# Fitting a minibinder to the strands and helices of YgiN

This site on the quinol monooxygenase YgiN mixes aliphatic side chains and prolines with charged residues and exposed backbone. A binder has to cover the nonpolar surface while leaving the polar groups either paired or in water.

Target sequence: MAVLMVRATVRPECVDELEAALRKMFAAIEAARPKGVRYASYRLPDGVTYLAELEIADGIENPLSAIQEFREFQAGLKDWLAAPPSAERFEVRGAYAA

Starting minibinder, 80 residues: GSEEKLEEFFKELEKASKNWKDFDFQGFQDVSSKLPANGDPEDILKDLEKKIEEALEKGDIPKALMYFIVYRNVEARYFQ

Folding the sequences together gives this model.
Amino acid sequence: MAVLMVRATVRPECVDELEAALRKMFAAIEAARPKGVRYASYRLPDGVTYLAELEIADGIENPLSAIQEFREFQAGLKDWLAAPPSAERFEVRGAYAA
Amino acid sequence: GSEEKLEEFFKELEKASKNWKDFDFQGFQDVSSKLPANGDPEDILKDLEKKIEEALEKGDIPKALMYFIVYRNVEARYFQ
């Protein structure tokens, strides 16, 4: 099982807009309760660099794509990002959740 | 030669990457998540280059740009 980590730098003047869209998106994800996905967003101490953690179960397509607010968030990134995103794929070697 | 044509493609895509009006972020995530974890980076780059050329031949600039950004991520990871 692998995790995709996406790094993106947000234009400082766009952080508030991105944060509002992020809250709306996660509210929709929580309401939909999609299966087979783990998704988290992190902001670094500089206040503008974000990491998105995406893990999708083997053999399925990303279930977040069925959620309108996820598609809207992704469509908005072109207006909010200062530079092209980067991504790295990691093999999961262990995980624990309480 | 073909090296000069590739350099011109990459220069044009680099300019386009700063404007992002049609960037396919979902495609970026999908392709990035499916890259071979243990593949030879040079083979991965060659395949991405072919995908960029195919997208450009079809006039699919959003797809070409998406593949180009993936290309640059792989290049930066293994050759910088």

All structures and binding outcomes here are computed predictions, with no experiment behind them. Substitutions are always in the binder, and each variant is built on and compared with the working design, the best one so far.

## The second helix and its flanking loops

The first variant puts threonine in place of Gln26, arginine in place of Gln29 and methionine in place of Leu35. Gln26 hydrogen-bonds to target Ser65, Gln29 meets target Leu54 and Gln74, and Leu35 makes a backbone hydrogen bond with target Arg89. The variant is predicted to perform worse than the starting design. No reliable complex emerges, so contacts cannot identify the cause.

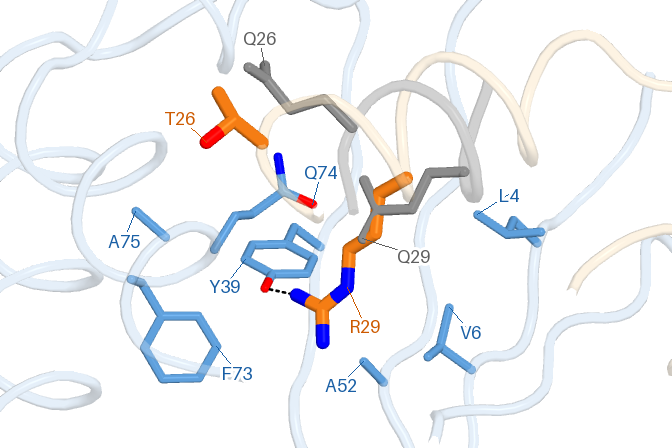
Arginine in place of Gln29 and threonine in place of Gln26, with old side chains gray, new ones orange, and target residues, including Leu4 and Gln74, blue. Dashes in these pictures mark polar contacts in a single prediction; the text follows the consensus of the predictions, so the two can differ.

Next come tyrosine in place of Phe28, glutamate in place of Gln29 and valine in place of Ser32. Phe28 lies along target Pro85, Ser86 and Ala87, while the other two touch target Leu54 and Leu4. The modelled interaction is weakened, and the binder's placement is uncertain. A carboxylate beside leucine may be costly.

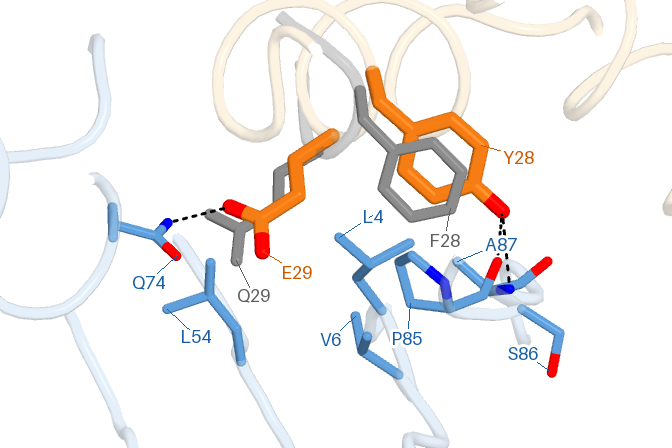
Tyrosine in place of Phe28 and glutamate in place of Gln29, with target Leu54 and Pro85.

Another variant has tyrosine in place of Phe25, asparagine in place of Phe28 and isoleucine in place of Leu35. Both rings touch target Pro85, and Leu35 bonds to target Arg89. The predicted complex is weaker, with no dependable geometry. Making both ring positions more polar plausibly spoils their packing.

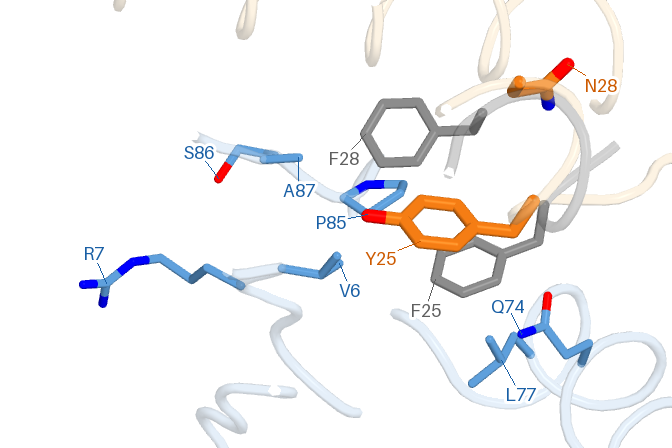
Tyrosine in place of Phe25 and asparagine in place of Phe28, overlaid on the earlier pose with target Leu77 and Pro85.

Methionine in place of Trp20 alters a loop residue resting on target Lys78, Leu81, Ala83 and Pro84. Predicted affinity improves, and this becomes the working design. Methionine keeps those contacts except Lys78, so the gain may reflect an easier fit for a flexible chain.

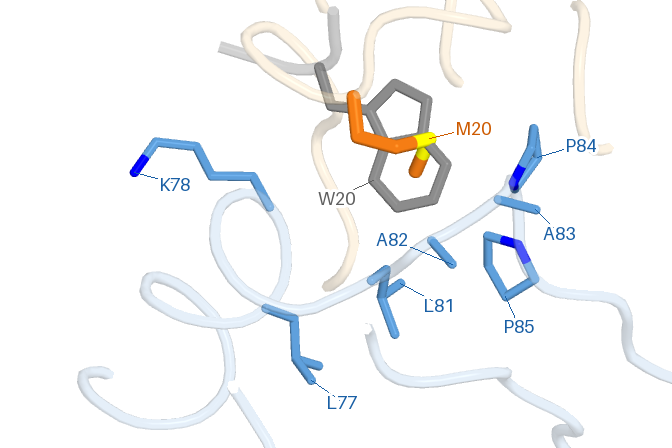
Methionine in place of Trp20, with target Leu81, Ala83 and Pro84.

Leucine in place of Gln26 comes with threonine in place of Ser33 and arginine in place of Leu35. Gln26 now only grazes target Ser65 and Gln74, while the others make backbone hydrogen bonds with target Arg89. In the prediction, the combination strongly disfavors complex formation. The binding mode is unresolved, though repulsion between the two arginines could contribute.

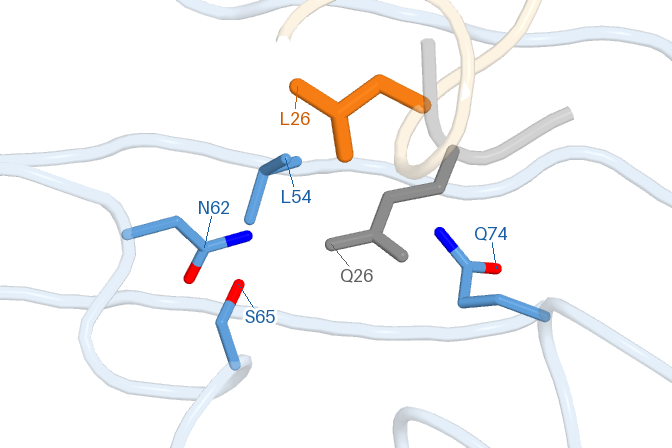
Leucine in place of Gln26, overlaid on the earlier pose with target Ser65 and Gln74.

Methionine in place of Gln26 changes that same lightly engaged residue alone. The variant is predicted to perform on par with the working design and is not kept. Methionine packs against target Ser65, Phe70 and Gln74, but binder Asn73 loses its hydrogen bond to target Pro85, binder Phe25 changes partners, and binder Asp30 nears the like-charged target Glu61. Gains and losses may cancel.

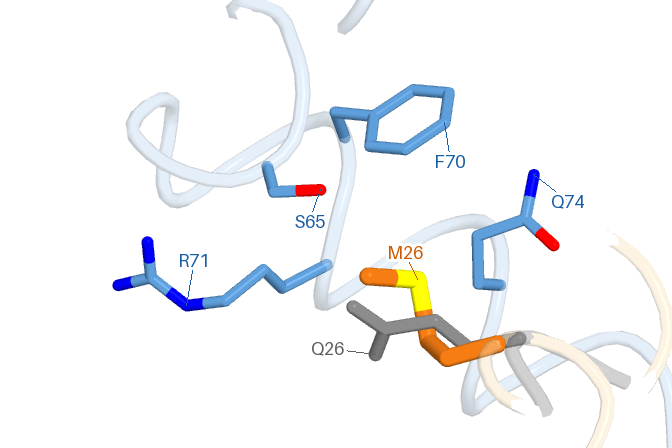
Methionine in place of Gln26, with target Ser65, Phe70 and Gln74.

Leucine in place of Phe25 is paired with glutamate in place of Gln29. The ring contacts target Val6, Gln74, Leu77 and Pro85, and the glutamine contacts target Leu54. The computed interaction is greatly weakened, leaving no trustworthy arrangement. Lost ring surface and charge beside a nonpolar patch are both plausible causes.

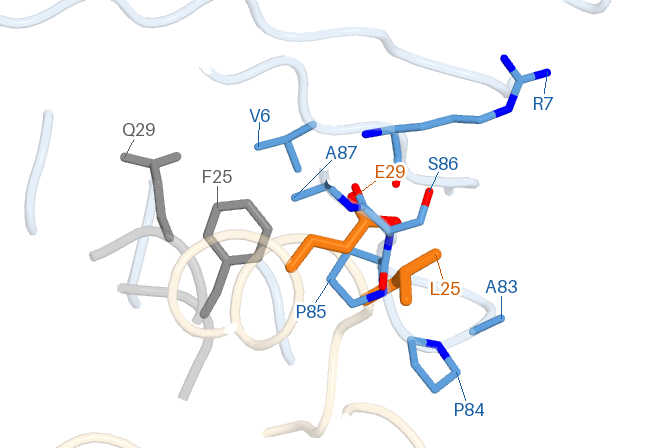
Leucine in place of Phe25 and glutamate in place of Gln29, overlaid on the earlier pose with target Val6 and Pro85.

Tyrosine in place of Phe23 and histidine in place of Gln29 change residues touching target Pro85 and Leu54, respectively. The predicted complex is far weaker and poorly defined. Polar rings may suit these hydrocarbon partners badly, but neither substitution is tested alone.

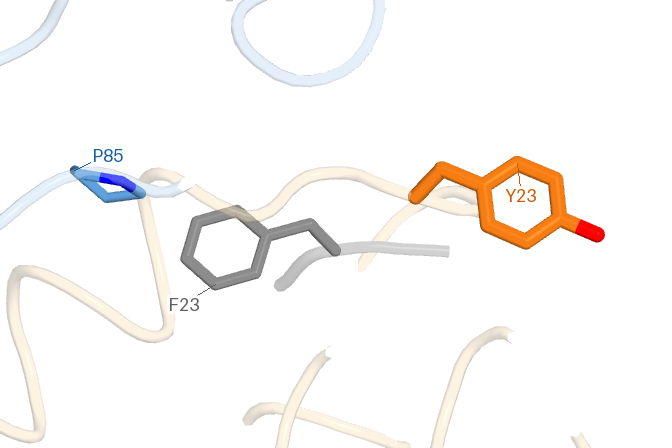
Tyrosine in place of Phe23, overlaid on the earlier pose with target Pro85.

## The target's Arg89 strand and proline pair

Isoleucine in place of Gly27 accompanies leucine in place of Ala37. Gly27 has no steady target contact, and Ala37 just brushes target Arg89. Predicted affinity improves, and both are carried forward. Leu37 reaches target Ala2, Arg89, Phe90 and Glu91, although binder Lys34 loses a salt bridge to target Glu61. The added packing probably helps, while Ile27, still without a steady partner, may stabilize the helix.

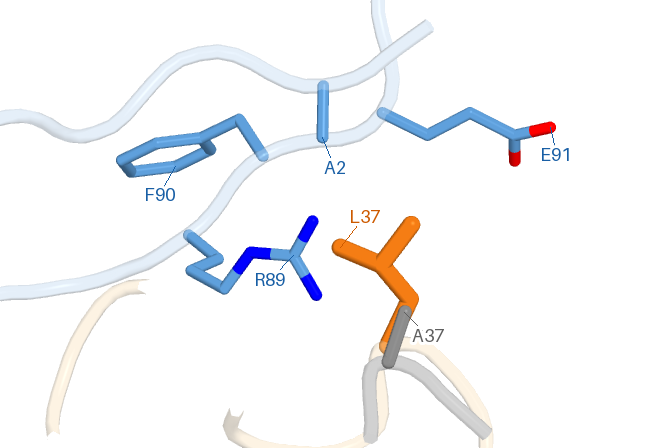
Leucine in place of Ala37, with target Ala2, Arg89, Phe90 and Glu91.

The next variant has serine in place of Phe23, tryptophan in place of Phe25 and phenylalanine in place of Leu37. The original rings share target Pro85, and Leu37 covers the target's Arg89 strand. The model strongly disfavors this complex and cannot place the binder reliably. Lost packing at position 23 or crowding at the others could be responsible.

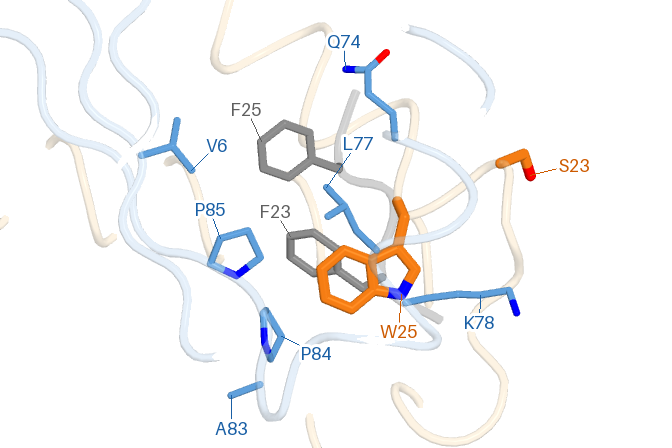
Tryptophan in place of Phe25 and serine in place of Phe23, with target Leu77 and Pro85.

Arginine in place of Lys34 joins glutamine in place of Ile69. Lys34 skims target Arg89, and Ile69 rests on target Pro84. The variant is predicted to perform worse. Arg34 makes only glancing contacts, while Gln69 stays on Pro84, now joined by binder Phe23. The contacts do not explain the loss, though an amide may be a poorer partner for proline.

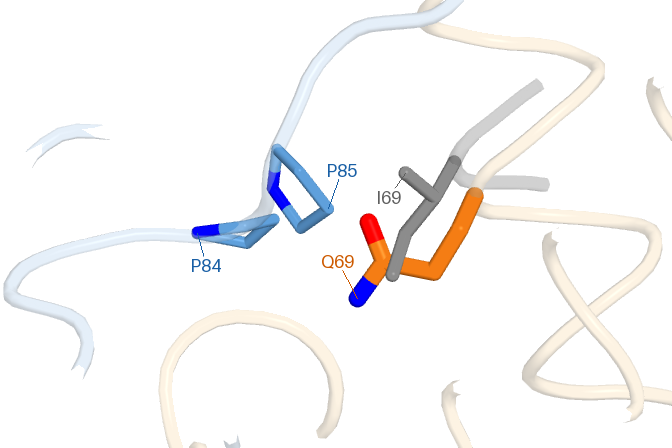
Glutamine in place of Ile69, with target Pro84 and Pro85.

Leucine in place of Phe28 changes only the ring spanning target Pro85, Ser86 and Ala87. The modelled interaction is weakened. Leucine retains just Pro85, binder Phe23 slides to target Pro84, and binder Phe25 trades target Val6 and Gln74 for Lys78. The ring apparently provides reach that leucine lacks.

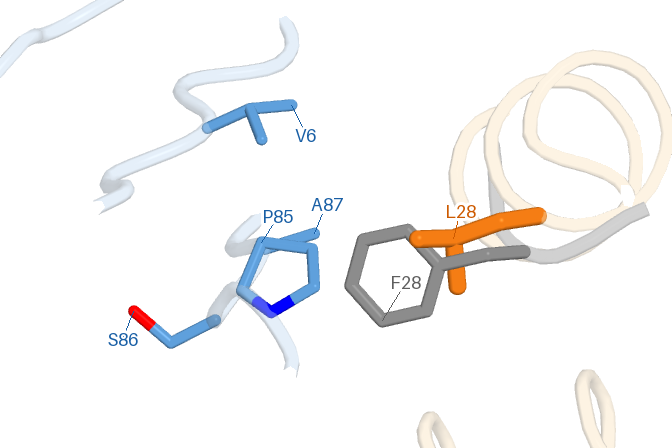
Leucine in place of Phe28, with target Pro85, Ser86 and Ala87.

Tryptophan in place of both Met20 and Leu37 alters the contacts with the target's Leu81 loop and Arg89 strand. Predicted affinity is severely compromised, with no credible docking. Since the starting design accommodates Trp20, bulk at position 37 is the likelier main cause.

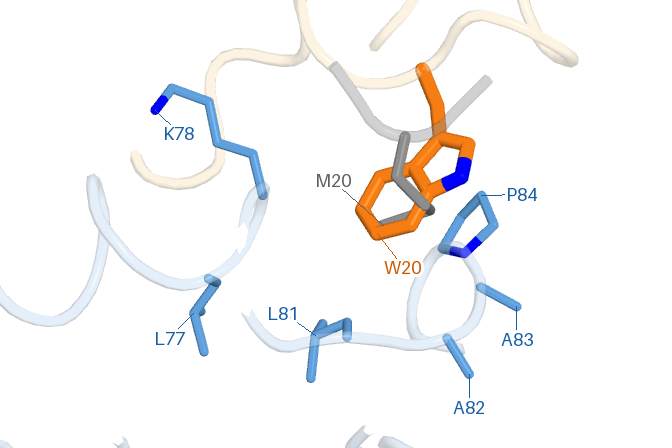
Tryptophan in place of Met20, with target Leu81, Ala83 and Pro84.

## The target's Phe70 helix and the Leu4 and Leu54 patch

Methionine in place of Gln26 returns, with valine in place of Ile69 and asparagine in place of Ala76. Gln26 scarcely reaches target Gln74, Ile69 touches target Pro84, and Ala76 has no steady partner. Predicted affinity improves, and all three enter the working design. Met26 lies against target Ser65, Phe70, Arg71 and Gln74, and binder Phe25 gains a backbone hydrogen bond with Gln74. Val69 keeps Pro84, and Asn76 remains unengaged. Because Met26 alone made no clear difference earlier, any benefit from it seems to depend on other substitutions.

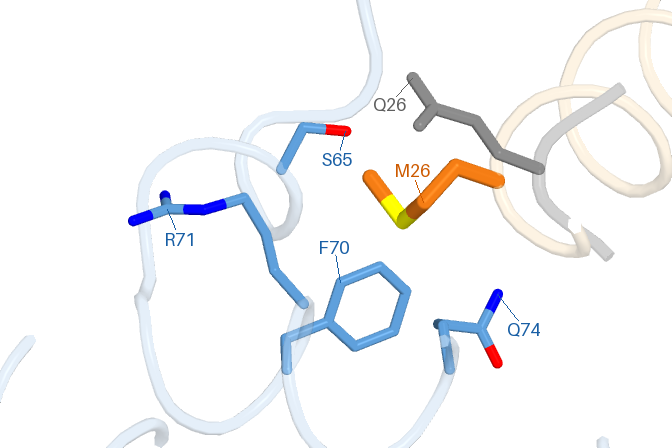
Methionine in place of Gln26, with target Ser65, Phe70, Arg71 and Gln74.

Phenylalanine in place of Met26 and tyrosine in place of Lys34 change that helix contact and a restored salt bridge to target Glu61. The pair is predicted to strongly disfavor complex formation. No clear binding mode remains, and either a poorly fitting ring or the lost charge could explain it.

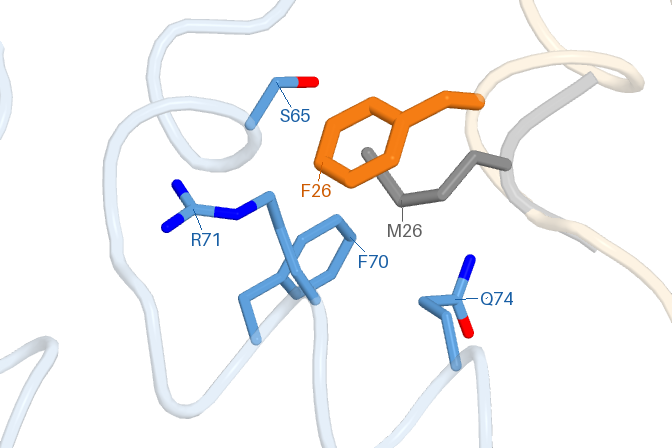
Phenylalanine in place of Met26, overlaid on the earlier pose with target Phe70 and Gln74.

Phenylalanine in place of Met26 is then combined with proline in place of Asn73, which touches target Ser86. The variant is predicted to perform far worse, again without a settled placement. Proline probably disrupts the binder's fourth helix, so phenylalanine cannot take sole blame.

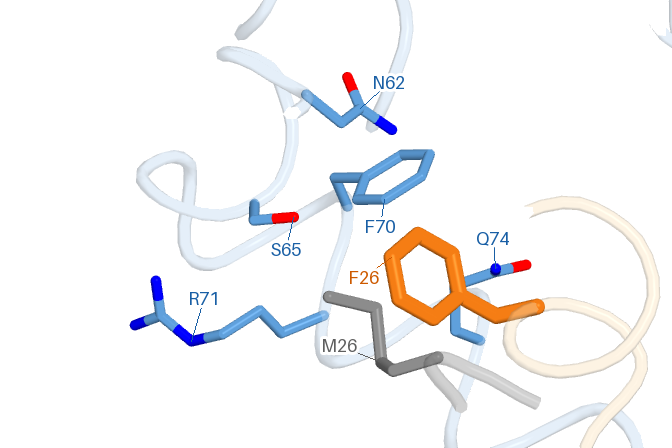
Phenylalanine in place of Met26, overlaid on the earlier pose with target Asn62, Ser65 and Phe70.

Leucine in place of Ala16 comes with methionine in place of Gln29 and alanine in place of Ser32. Ala16 has no steady target contact, Gln29 touches target Leu54 and hydrogen-bonds to target Asn62, and Ser32 meets target Leu4. The computed interaction is strengthened, and all three are kept. Met29 spans Leu4 and Leu54, Ala32 stays on Leu4, and Leu16 gains no partner. A better nonpolar match is the likely reason, although helix stabilization could contribute.

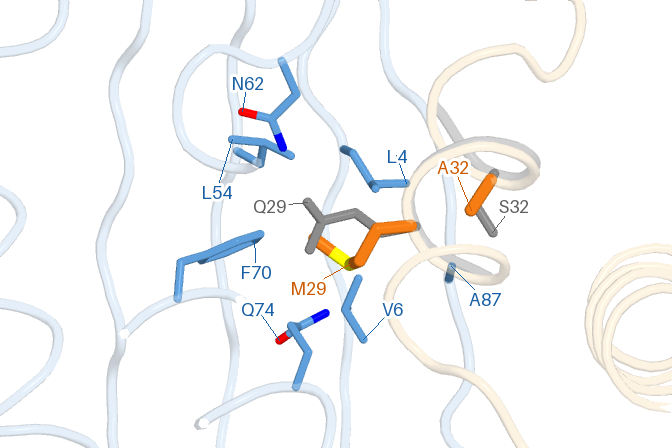
Methionine in place of Gln29 and alanine in place of Ser32, with target Leu4 and Leu54.

Glutamine in place of both Met26 and Arg77 changes the packing on the target's Phe70 helix and a salt bridge to target Glu88. The predicted complex is weaker. Gln26 keeps target Arg71 and Gln74 but loses Ser65 and Phe70. Gln77 retains a hydrogen bond to the backbone of target Ala87 and still touches Glu88, without the charge pairing. Either loss may matter.

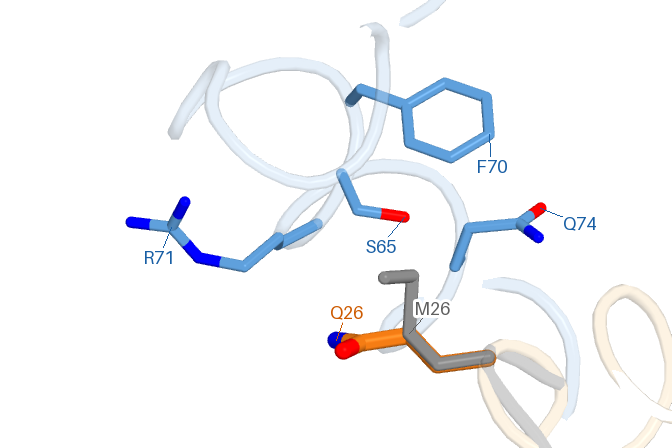
Glutamine in place of Met26, with target Ser65, Phe70, Arg71 and Gln74.

## The interface as a whole

The best design, predicted to bind far better than the start, carries Leu16, Met20, Met26, Ile27, Met29, Ala32, Leu37, Val69 and Asn76.

Final sequence: GSEEKLEEFFKELEKLSKNMKDFDFMIFMDVASKLPLNGDPEDILKDLEKKIEEALEKGDIPKALMYFVVYRNVENRYFQ

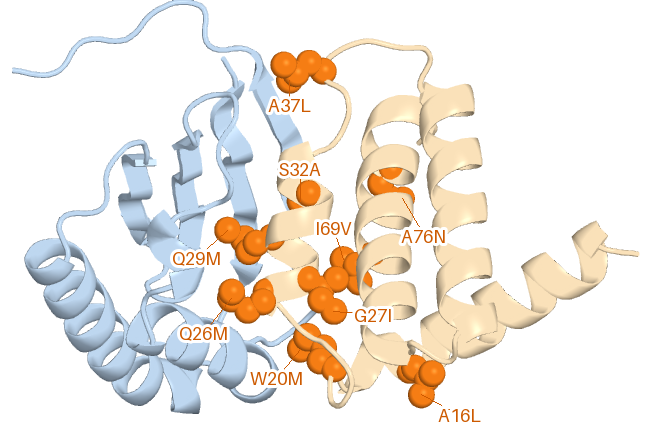
The final complex, with the target pale blue, the binder pale orange and side chains that differ from the start as orange spheres.

The predictions favor keeping binder Phe23, Phe25 and Phe28 around target Pro84 and Pro85, with the most direct evidence for Phe28. Around these rings they favor flexible or modest nonpolar side chains: Met20 on the target's Leu81 loop, Met26 on its Phe70 helix, Met29 and Ala32 over its leucines, Leu37 on its Arg89 strand and Val69 on its Pro84. Of these, only Met20 improves the prediction as a single substitution.

The favored design also keeps backbone hydrogen bonds linking binder Ser33 and Leu35 to target Arg89, and salt bridges from binder Lys34 and Arg77 to target Glu61 and Glu88. The predictions argue against polar replacements for the phenylalanines, charge at position 29, aromatic bulk at 20, 26 or 37, and proline in the fourth helix, although most of these warnings rest on combined substitutions.